# Refining a minibinder against cyclic pyranopterin monophosphate synthase

The target is cyclic pyranopterin monophosphate synthase, with this sequence: MSDLAPKLTHLNDAGQPAMVNVGGKAVTARVARARARVRLGADIVALVQAGDLPTRKGPVFQTAIIAGVMAAKKTADLIPLCHPLGLDDCQVSIEVLPPDSLLIECTARVTGKTGIEMEALTGASVAALTVYDMCKAMSHNIVIEEIRLLEKTGGKSDFHHQD

The starting design is a minibinder of 88 residues: MKKEKRYIITLTVSFPKEEKESNGSSGDSVVAKAFGTLIKANEANEVAKKARKSLKKNLKEFRKKYNLKDKDKIKVSYSVKELEEEEE

Folding the sequences together gives this model.
């Protein structure tokens, strides 16, 4: 009985042995955008003036935007399996969605080998939590209704959410 | 030791859609949006240049989204906040 070491081969379309391609991910410009929707109630939304919502704790939109941008940068501190990333850009926006809600979006950009959908989601989420915290004295009925990924581009496959 | 500093530029934009004479609807006619963008810069001139670029882009997108023309008055304000230094 002879000893034979098995030889693993992969055949290409021409029936010849081919090396397995274990390519790494390319360094690319990558973008992710996420959305949070917060129902505040019409009475609270009616207090918006000059593009912000004033409260005793300060301006809600500006404060939540800062919190969201900072949180996106610190995603690896919050999400255990995410690795630290140096973001090239992060933008958070908050828009009134009449009659009773806010729409929050977070867009993050990086040049690298790893996607940033979790950074975008974290930014939108923490901005939403900040809105909740600053408005909670005015209502017990605040709901963060949706947090979702809207798009990612620059990786192996792009994603765009359809309404 | 010099480090690239980080700033958040916040832009708020509003447009009062309905004047008092068009009353009679459910009454939430103000279009309002705020944007915040992280900017990295070494000098104040670079911060100002990047802030102007961000403002121009976001205002253009806001006008397009709400079909606002150049004659439509839009209330705009912005602020710049320097973020605390991070260890590297």
């Amino acid at each position: 009985m002879s000893d034979l070491a098995p030889k693993l081969t992969h055949l290409n379309d021409a029936g010849q042995p081919a090396m397995v391609n274990v390519g790494g991910k390319a360094v690319t410009a990558r973008v992710a955008r996420a959305r949070a929707r917060v129902r505040l109630g019409a009475d609270i939304v009616a207090l918006v003036q000059a593009g912000d919502l004033p409260t005793r704790k300060g301006p809600v939109f500006q404060t939540a935007i800062i919190a969201g941008v900072m949180a996106a940068k610190k995603t690896a501190d919050l999400i255990p399996l995410c690795h630290p990333l140096g973001l090239d850009d992060c933008q958070v926006s908050i828009e009134v969605l009449p009659p009773d809600s806010l729409l929050i979006e977070c867009t993050a950009r990086v040049t690298g080998k790893t996607g940033i959908e979790m950074e975008a989601l974290t930014g939108a989420s923490v901005a939403a939590l900040t809105v909740y915290d600053m408005c909670k004295a005015m209502s017990h009925n605040i709901v963060i209704e949706e947090i979702r990924l809207l798009e990612k581009t620059g990786g192996k496959s792009d994603f765009h959410h359809q309404d | 030791m010099k480090k690239e500093k980080r700033y958040i530029i916040t832009l708020t934009v509003s447009f009062p859609k309905e004047e008092k004479e068009s009353n009679g609807s459910s009454g939430d006619s103000v279009v309002a949006k705020a944007f915040g963008t992280l900017i990295k810069a070494n000098e104040a001139n670079e911060v100002a240049k990047k802030a102007r670029k961000s403002l121009k882009k976001n205002l253009k997108e806001f006008r397009k989204k709400y079909n606002l023309k150049d004659k439509d008055k839009i209330k705009v304000s912005y602020s710049v906040k320097e973020l605390e230094e991070e260890e590297e």

No laboratory measurement is involved: both the structures and the effects described here are computed.

The site is the edge of a target β-strand and the helix beside it. The binder's second strand runs along that edge, with A32, A34, G36 and L38 making backbone hydrogen bonds to target V96, I94, V92 and C90, respectively. The binder's first strand lies against helix residues Q62, I66, V69 and K73 of the target and reaches its loop at A50 and G51. Each mutant is built on the current lead, the best design so far, and compared with it.

## 1. Positions 8 and 65

With I to L at position 8 and K to N at position 65, predicted affinity increases over the starting design. In the first strand, I8 packs against target I66 and V69, whereas L8 keeps only I66. In the binder's second helix, K65 forms a salt bridge with target E95 that neutral N65 cannot make.

Elsewhere, binder T37 gains a hydrogen bond to target Q91 and binder Y66 settles against target E95, while binder T10, S14 and K81 lose contacts. The benefit cannot be assigned to either replacement alone. Both are carried forward.

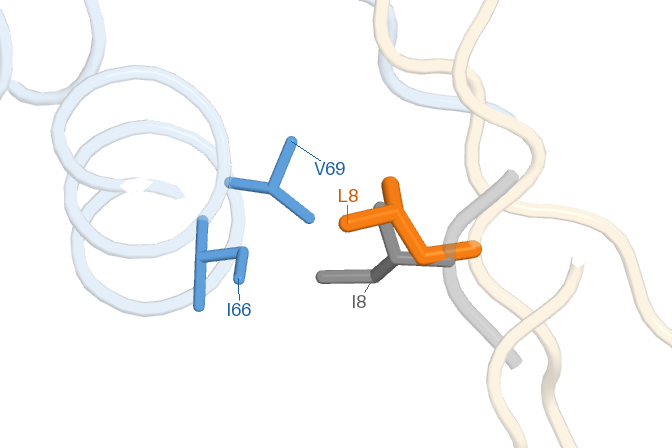
I to L at position 8 beside target I66 and V69, with the old side chain gray, the new one orange and target residues blue. Throughout, dashed lines are the polar contacts of just the one model drawn; the text goes by what most predictions agree on, which may be fewer bonds.

## 2. Positions 38 and 57

Introduce L to G at position 38 with K to E at position 57, and the result is a steep decline in predicted binding. In the lead, L38 pairs with the backbone of target C90 and packs against C90, V69 and K73. Binder K57, in the second helix, lies near the similarly charged target R109.

The mutant has no reliable pose. Glutamate should relieve the repulsion, so the loss of leucine's packing is the likelier cause, although the pair is not separated. Neither replacement is kept.

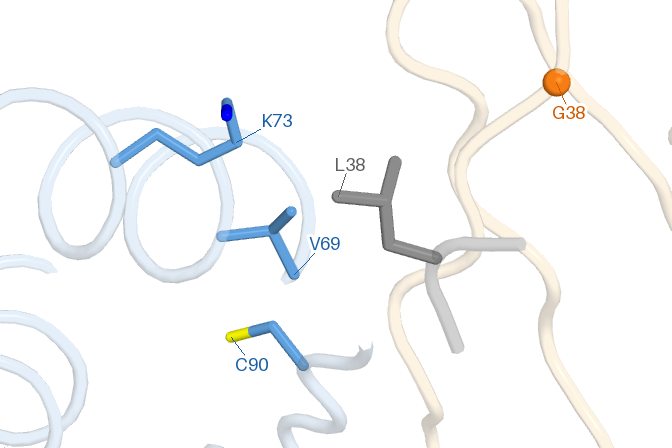
L to G at position 38, overlaid on the lead's pose, with target V69, K73 and C90.

## 3. Position 35

Given F to K at position 35, the binder is predicted to underperform the current lead by a wide margin. F35, in the pairing strand, rests on target Q91 and S93. With lysine, the binder cannot be placed with confidence. A broad, rigid ring probably covers this surface in a way that a flexible, charged chain cannot. F35 stays.

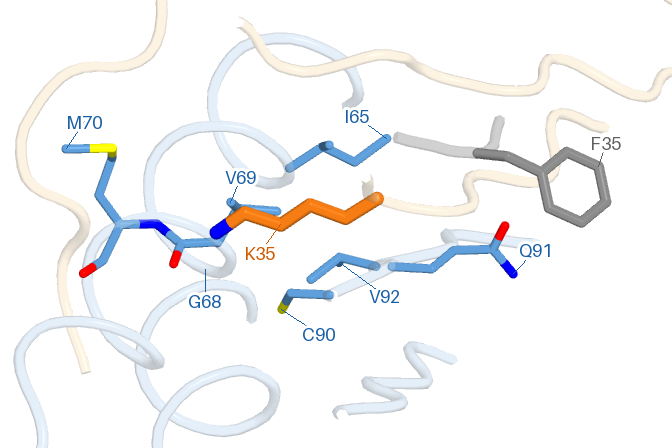
F to K at position 35, overlaid on the lead's pose, with target residues including C90, Q91 and V92.

## 4. Positions 34 and 40

If A to G at position 34 and K to Q at position 40 are made, the binder is expected to bind much worse. In the lead, A34 touches target F61 and pairs with the backbone of I94, while K40 hydrogen-bonds to the backbone of target L87.

No dependable pose emerges. Glycine removes a methyl group and loosens the strand, and glutamine is shorter than lysine and uncharged. Either could be responsible, and both are discarded.

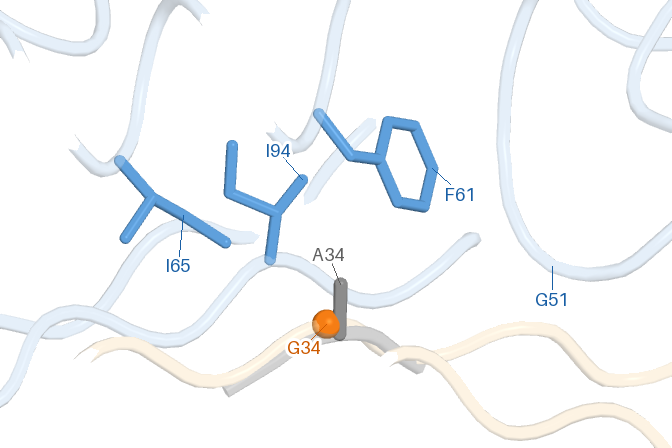
A to G at position 34, with target G51, F61, I65 and I94.

## 5. Position 12

Following T to H at position 12, predicted affinity rises above that of the current lead. T12, in the first strand, touches only target G51. H12 keeps that contact, extends to target D52 and Q62, and hydrogen-bonds to D52. The larger polar ring seems well suited to this polar patch, which threonine does not reach. H12 joins the lead.

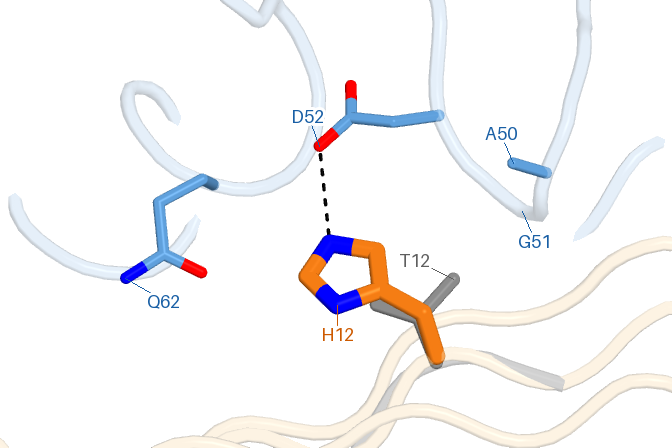
T to H at position 12, with target A50, G51, D52 and Q62.

## 6. Position 37

Introducing T to N at position 37 brings a large drop in predicted binding. T37, in the pairing strand, hydrogen-bonds to target Q91, and the mutant yields no trustworthy pose. Asparagine is also polar, but it has a different reach and lacks the β-branching that favors a strand. Either difference may matter. The lead retains T37.

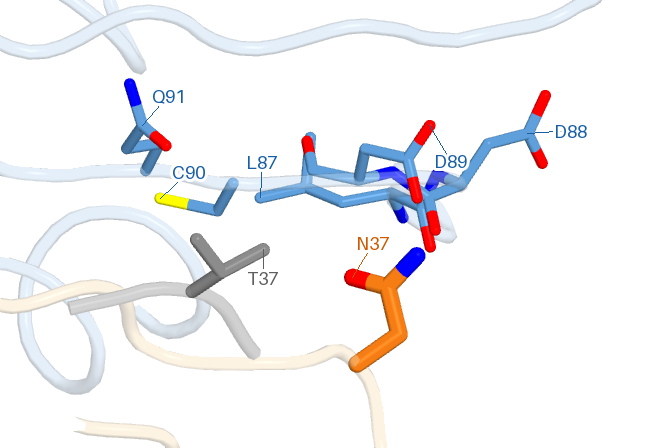
T to N at position 37, overlaid on the lead's pose, with target D89, C90 and Q91 among the residues drawn.

## 7. Positions 8 and 29

With L to A at position 8 and S to G at position 29, the binder falls far short of the current lead in the prediction. L8 here packs against target I65 and I66, but A8 reaches only I66. Binder position 29, in a loop, makes no lasting contact in either form.

Binder R6 leaves target K73, and binder T37 exchanges its hydrogen bond to target Q91 for one to the C90 backbone. New hydrogen bonds from binder H12 and S79 do not compensate. Reduced hydrophobic packing is a plausible cause, though a looser loop may contribute. The pair is dropped.

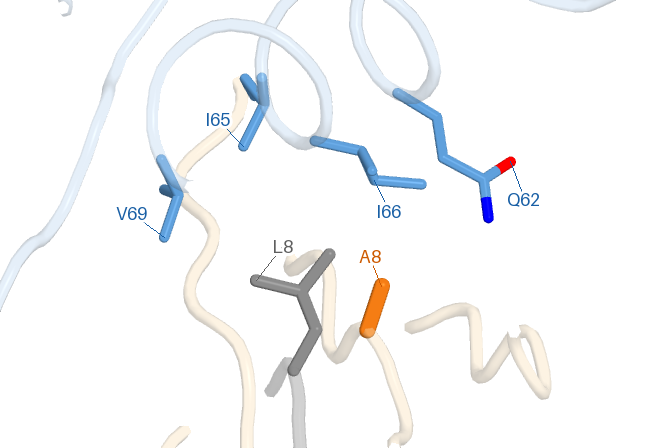
L to A at position 8, with target Q62, I65, I66 and V69.

## 8. Position 75

If K to E at position 75 is made, the binder is expected to bind better. K75, in the third strand, has no persistent target contact, and E75 only grazes target A50, which hardly explains the gain.

The effect may be indirect: binder V30 gains packing against target V48 and V96, and binder A32 against target G51, although binder L8 loses target I65. E75 is carried forward.

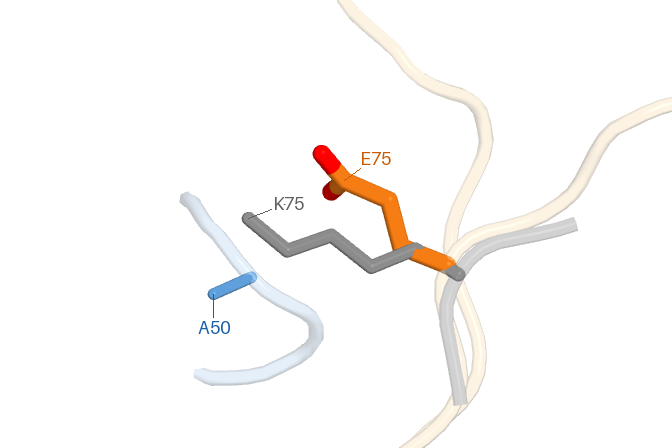
K to E at position 75, with target A50.

## 9. Positions 35 and 37

After F to Q at position 35 and T to N at position 37, predicted affinity decreases sharply. In the lead, F35 lies on target S93 and T37 bonds to target Q91. The mutant has no convincing pose. Because the asparagine is already damaging in mutant 6, this result says little about the glutamine. The lead is unchanged.

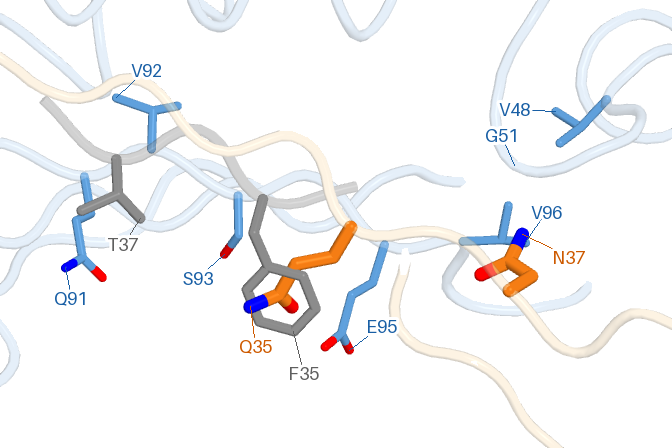
F to Q at position 35 and T to N at position 37, with target residues including Q91, V92 and S93.

## 10. Position 35

Introduce F to Q at position 35 alone, and predicted binding declines greatly. Q35 still touches target S93, as F35 does. However, binder V30 loses target V48 and V96, and binder A32 loses target G51, while binder H12, S79 and K81 pick up contacts.

Touching S93 is evidently not enough. Taken with the lysine mutant, this suggests that the ring's bulk or hydrophobicity helps seat the strand. F35 is retained.

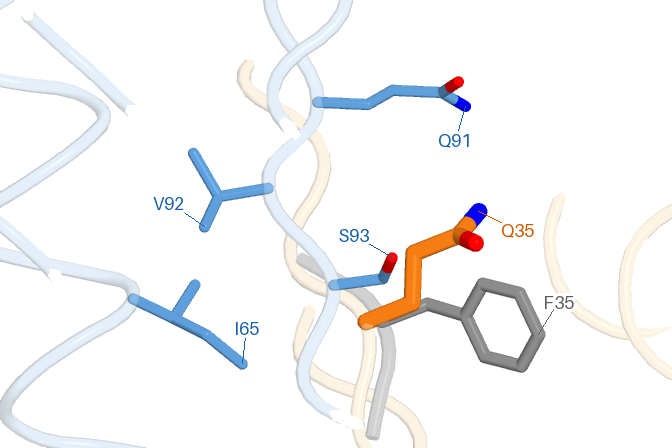
F to Q at position 35, with target I65, Q91, V92 and S93.

## 11. Position 37

Assessed in the lead that now carries E75, T to N at position 37 leaves the binder far behind in predicted binding. N37 touches target Q91 but does not make threonine's hydrogen bond. The pose shifts, and binder A32, F35 and K40 lose contacts with target G51, S93 and L87, respectively. Threonine thus appears to help align the whole strand, and it stays.

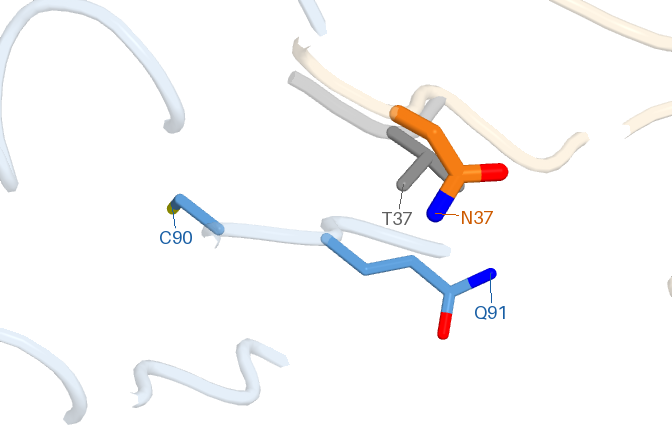
T to N at position 37, with target C90 and Q91.

## 12. Position 36

If G to Q at position 36 is made, the binder is predicted to bind far more weakly. G36 pairs with the backbone of target V92, and the mutant cannot be positioned reliably. Strand side chains alternate in direction, so a glutamine here should point toward the target helix, as A34 and L38 do. There is probably too little room for it. G36 remains.

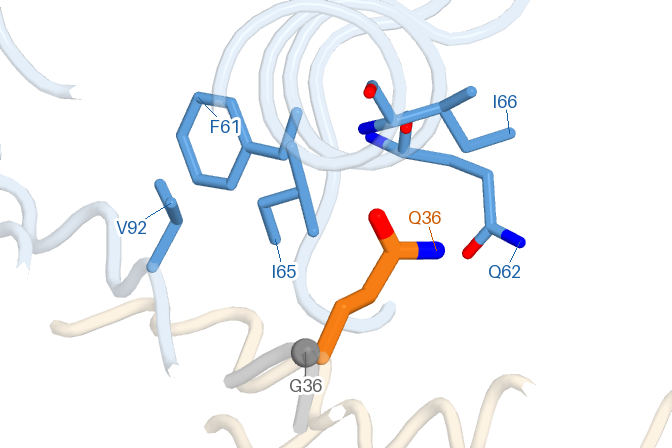
G to Q at position 36, overlaid on the lead's pose, with target F61, I65 and V92 among the residues drawn.

## 13. Position 65

Following N to K at position 65, a return to the starting residue, predicted affinity is roughly maintained. N65 has no steady partner, whereas K65 packs against target E95 and restores the salt bridge. That bond seems to add little, perhaps because binder K33 already pairs with E95. The lead keeps N65.

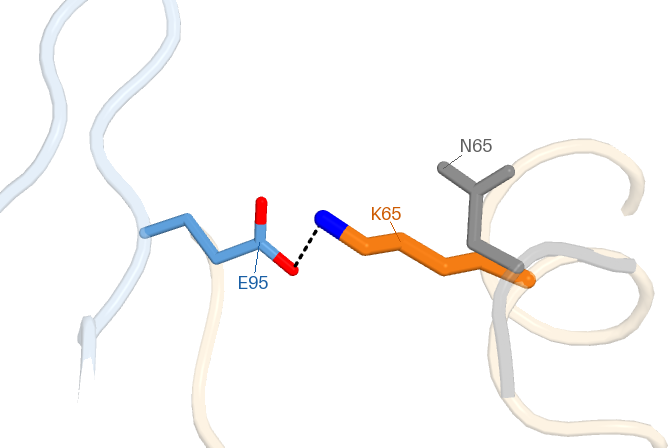
N to K at position 65, with target E95.

## 14. Position 10

Introducing T to I at position 10 gives no clear shift in predicted binding. T10, in the first strand, makes no regular contact in the lead. I10 packs against target Q62 and I66, while binder L8 gains target V69 and binder K81 gains target I66. The contacts do not explain why this extra packing brings no benefit. T10 is kept.

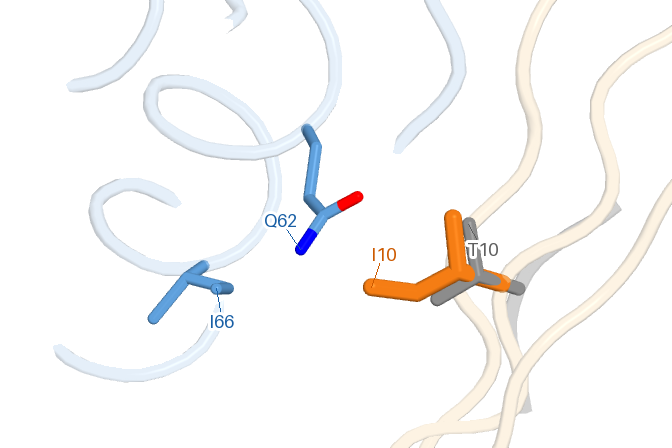
T to I at position 10, with target Q62 and I66.

## 15. Positions 30 and 37

Carrying V to I at position 30 and T to N at position 37, the binder is computed to underperform the current lead badly. In the lead, loop residue V30 nestles against target V45, V48 and V96, and T37 bonds to target Q91. The mutant has no credible pose. Since N37 causes a large loss by itself, the isoleucine cannot be judged. Neither is adopted.

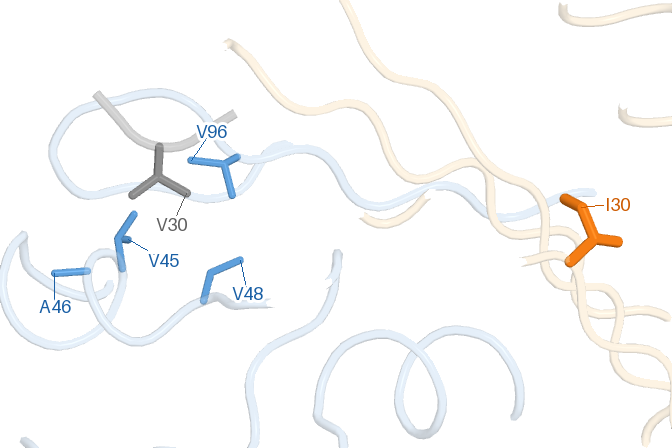
V to I at position 30, overlaid on the lead's pose, with target V45, A46, V48 and V96.

## 16. Position 8

If L to Q at position 8 is made, the binder is expected to bind much worse. L8 packs against target I66, and with glutamine the modelled placement becomes uncertain. The side chains are similar in size, so the likely problem is a polar amide facing a hydrophobic stretch of the target helix. L8 stays.

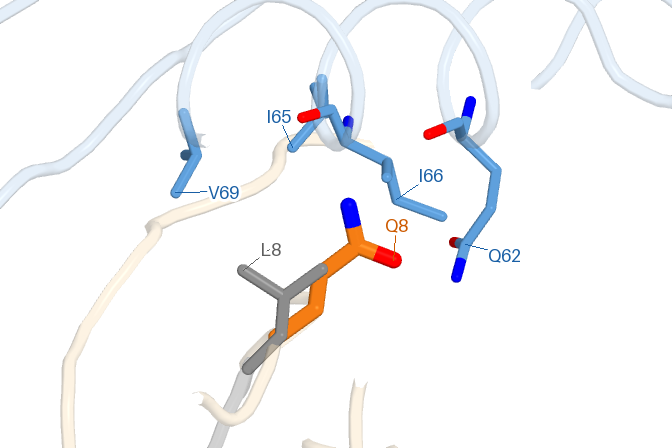
L to Q at position 8, overlaid on the lead's pose, with target Q62, I65, I66 and V69.

## 17. Position 8

With L to V at position 8, predicted affinity holds about level. V8 keeps leucine's contact with target I66 and adds V69. Binder H12 and S79 gain hydrogen bonds, but binder F35 leaves target S93 and binder K40 approaches the positive target K73. The position seems to need a branched hydrophobic side chain more than leucine in particular. The lead is unchanged.

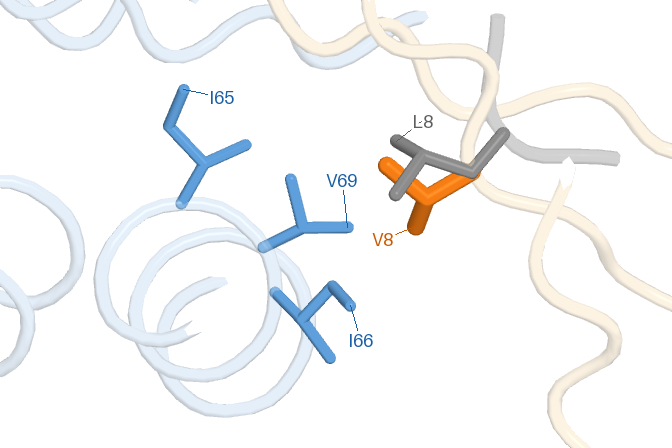
L to V at position 8, with target I65, I66 and V69.

## 18. Position 67

Introduce N to G at position 67, and predicted binding is essentially unchanged. Neither residue engages the target from this binder loop, which probably explains the tolerance. Binder H12 trades its hydrogen bond with target D52 for one with the G51 backbone. N67 is retained.

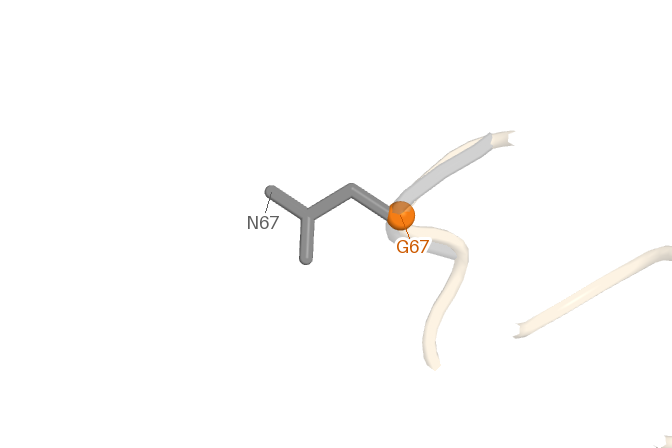
N to G at position 67, with no target residue close enough to be drawn.

## The resulting design

The best design overall is mutant 8, which combines I to L at position 8, T to H at position 12, K to N at position 65 and K to E at position 75. Its interface is modelled with confidence, and it is predicted to bind far better than the starting design.

Its sequence is: MKKEKRYLITLHVSFPKEEKESNGSSGDSVVAKAFGTLIKANEANEVAKKARKSLKKNLKEFRKNYNLKDKDKIEVSYSVKELEEEEE

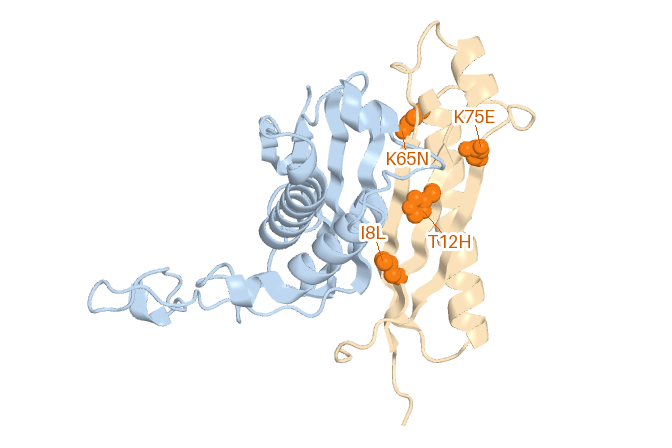
The final complex, with the target pale blue, the binder pale orange and the side chains that differ from the start as orange spheres.

## What this target wants from a binder

The predictions favor a binder strand paired with the target's edge from C90 to V96. Along it, they favor glycine at position 36, phenylalanine at 35 over target S93, and threonine at 37 bonding to target Q91. Binder A34, L38 and K40 also look worth preserving, although each is changed only alongside another replacement.

Beside the strand, the predictions favor a branched hydrophobic residue at binder position 8 against target I66, and histidine at 12 near target G51, D52 and Q62. Glutamate is preferred to lysine at 75, possibly because binder V30 then sits better against target V48 and V96. Binder positions 10, 65 and 67 tolerate the alternatives tried, and added contacts at 10 and 65 bring no clear predicted gain.

The replacements to avoid, on these predictions, are glutamine at binder position 8 or 36, lysine or glutamine at 35, and asparagine at 37. Shrinking position 8 to alanine, or 34 or 38 to glycine, is also suspect.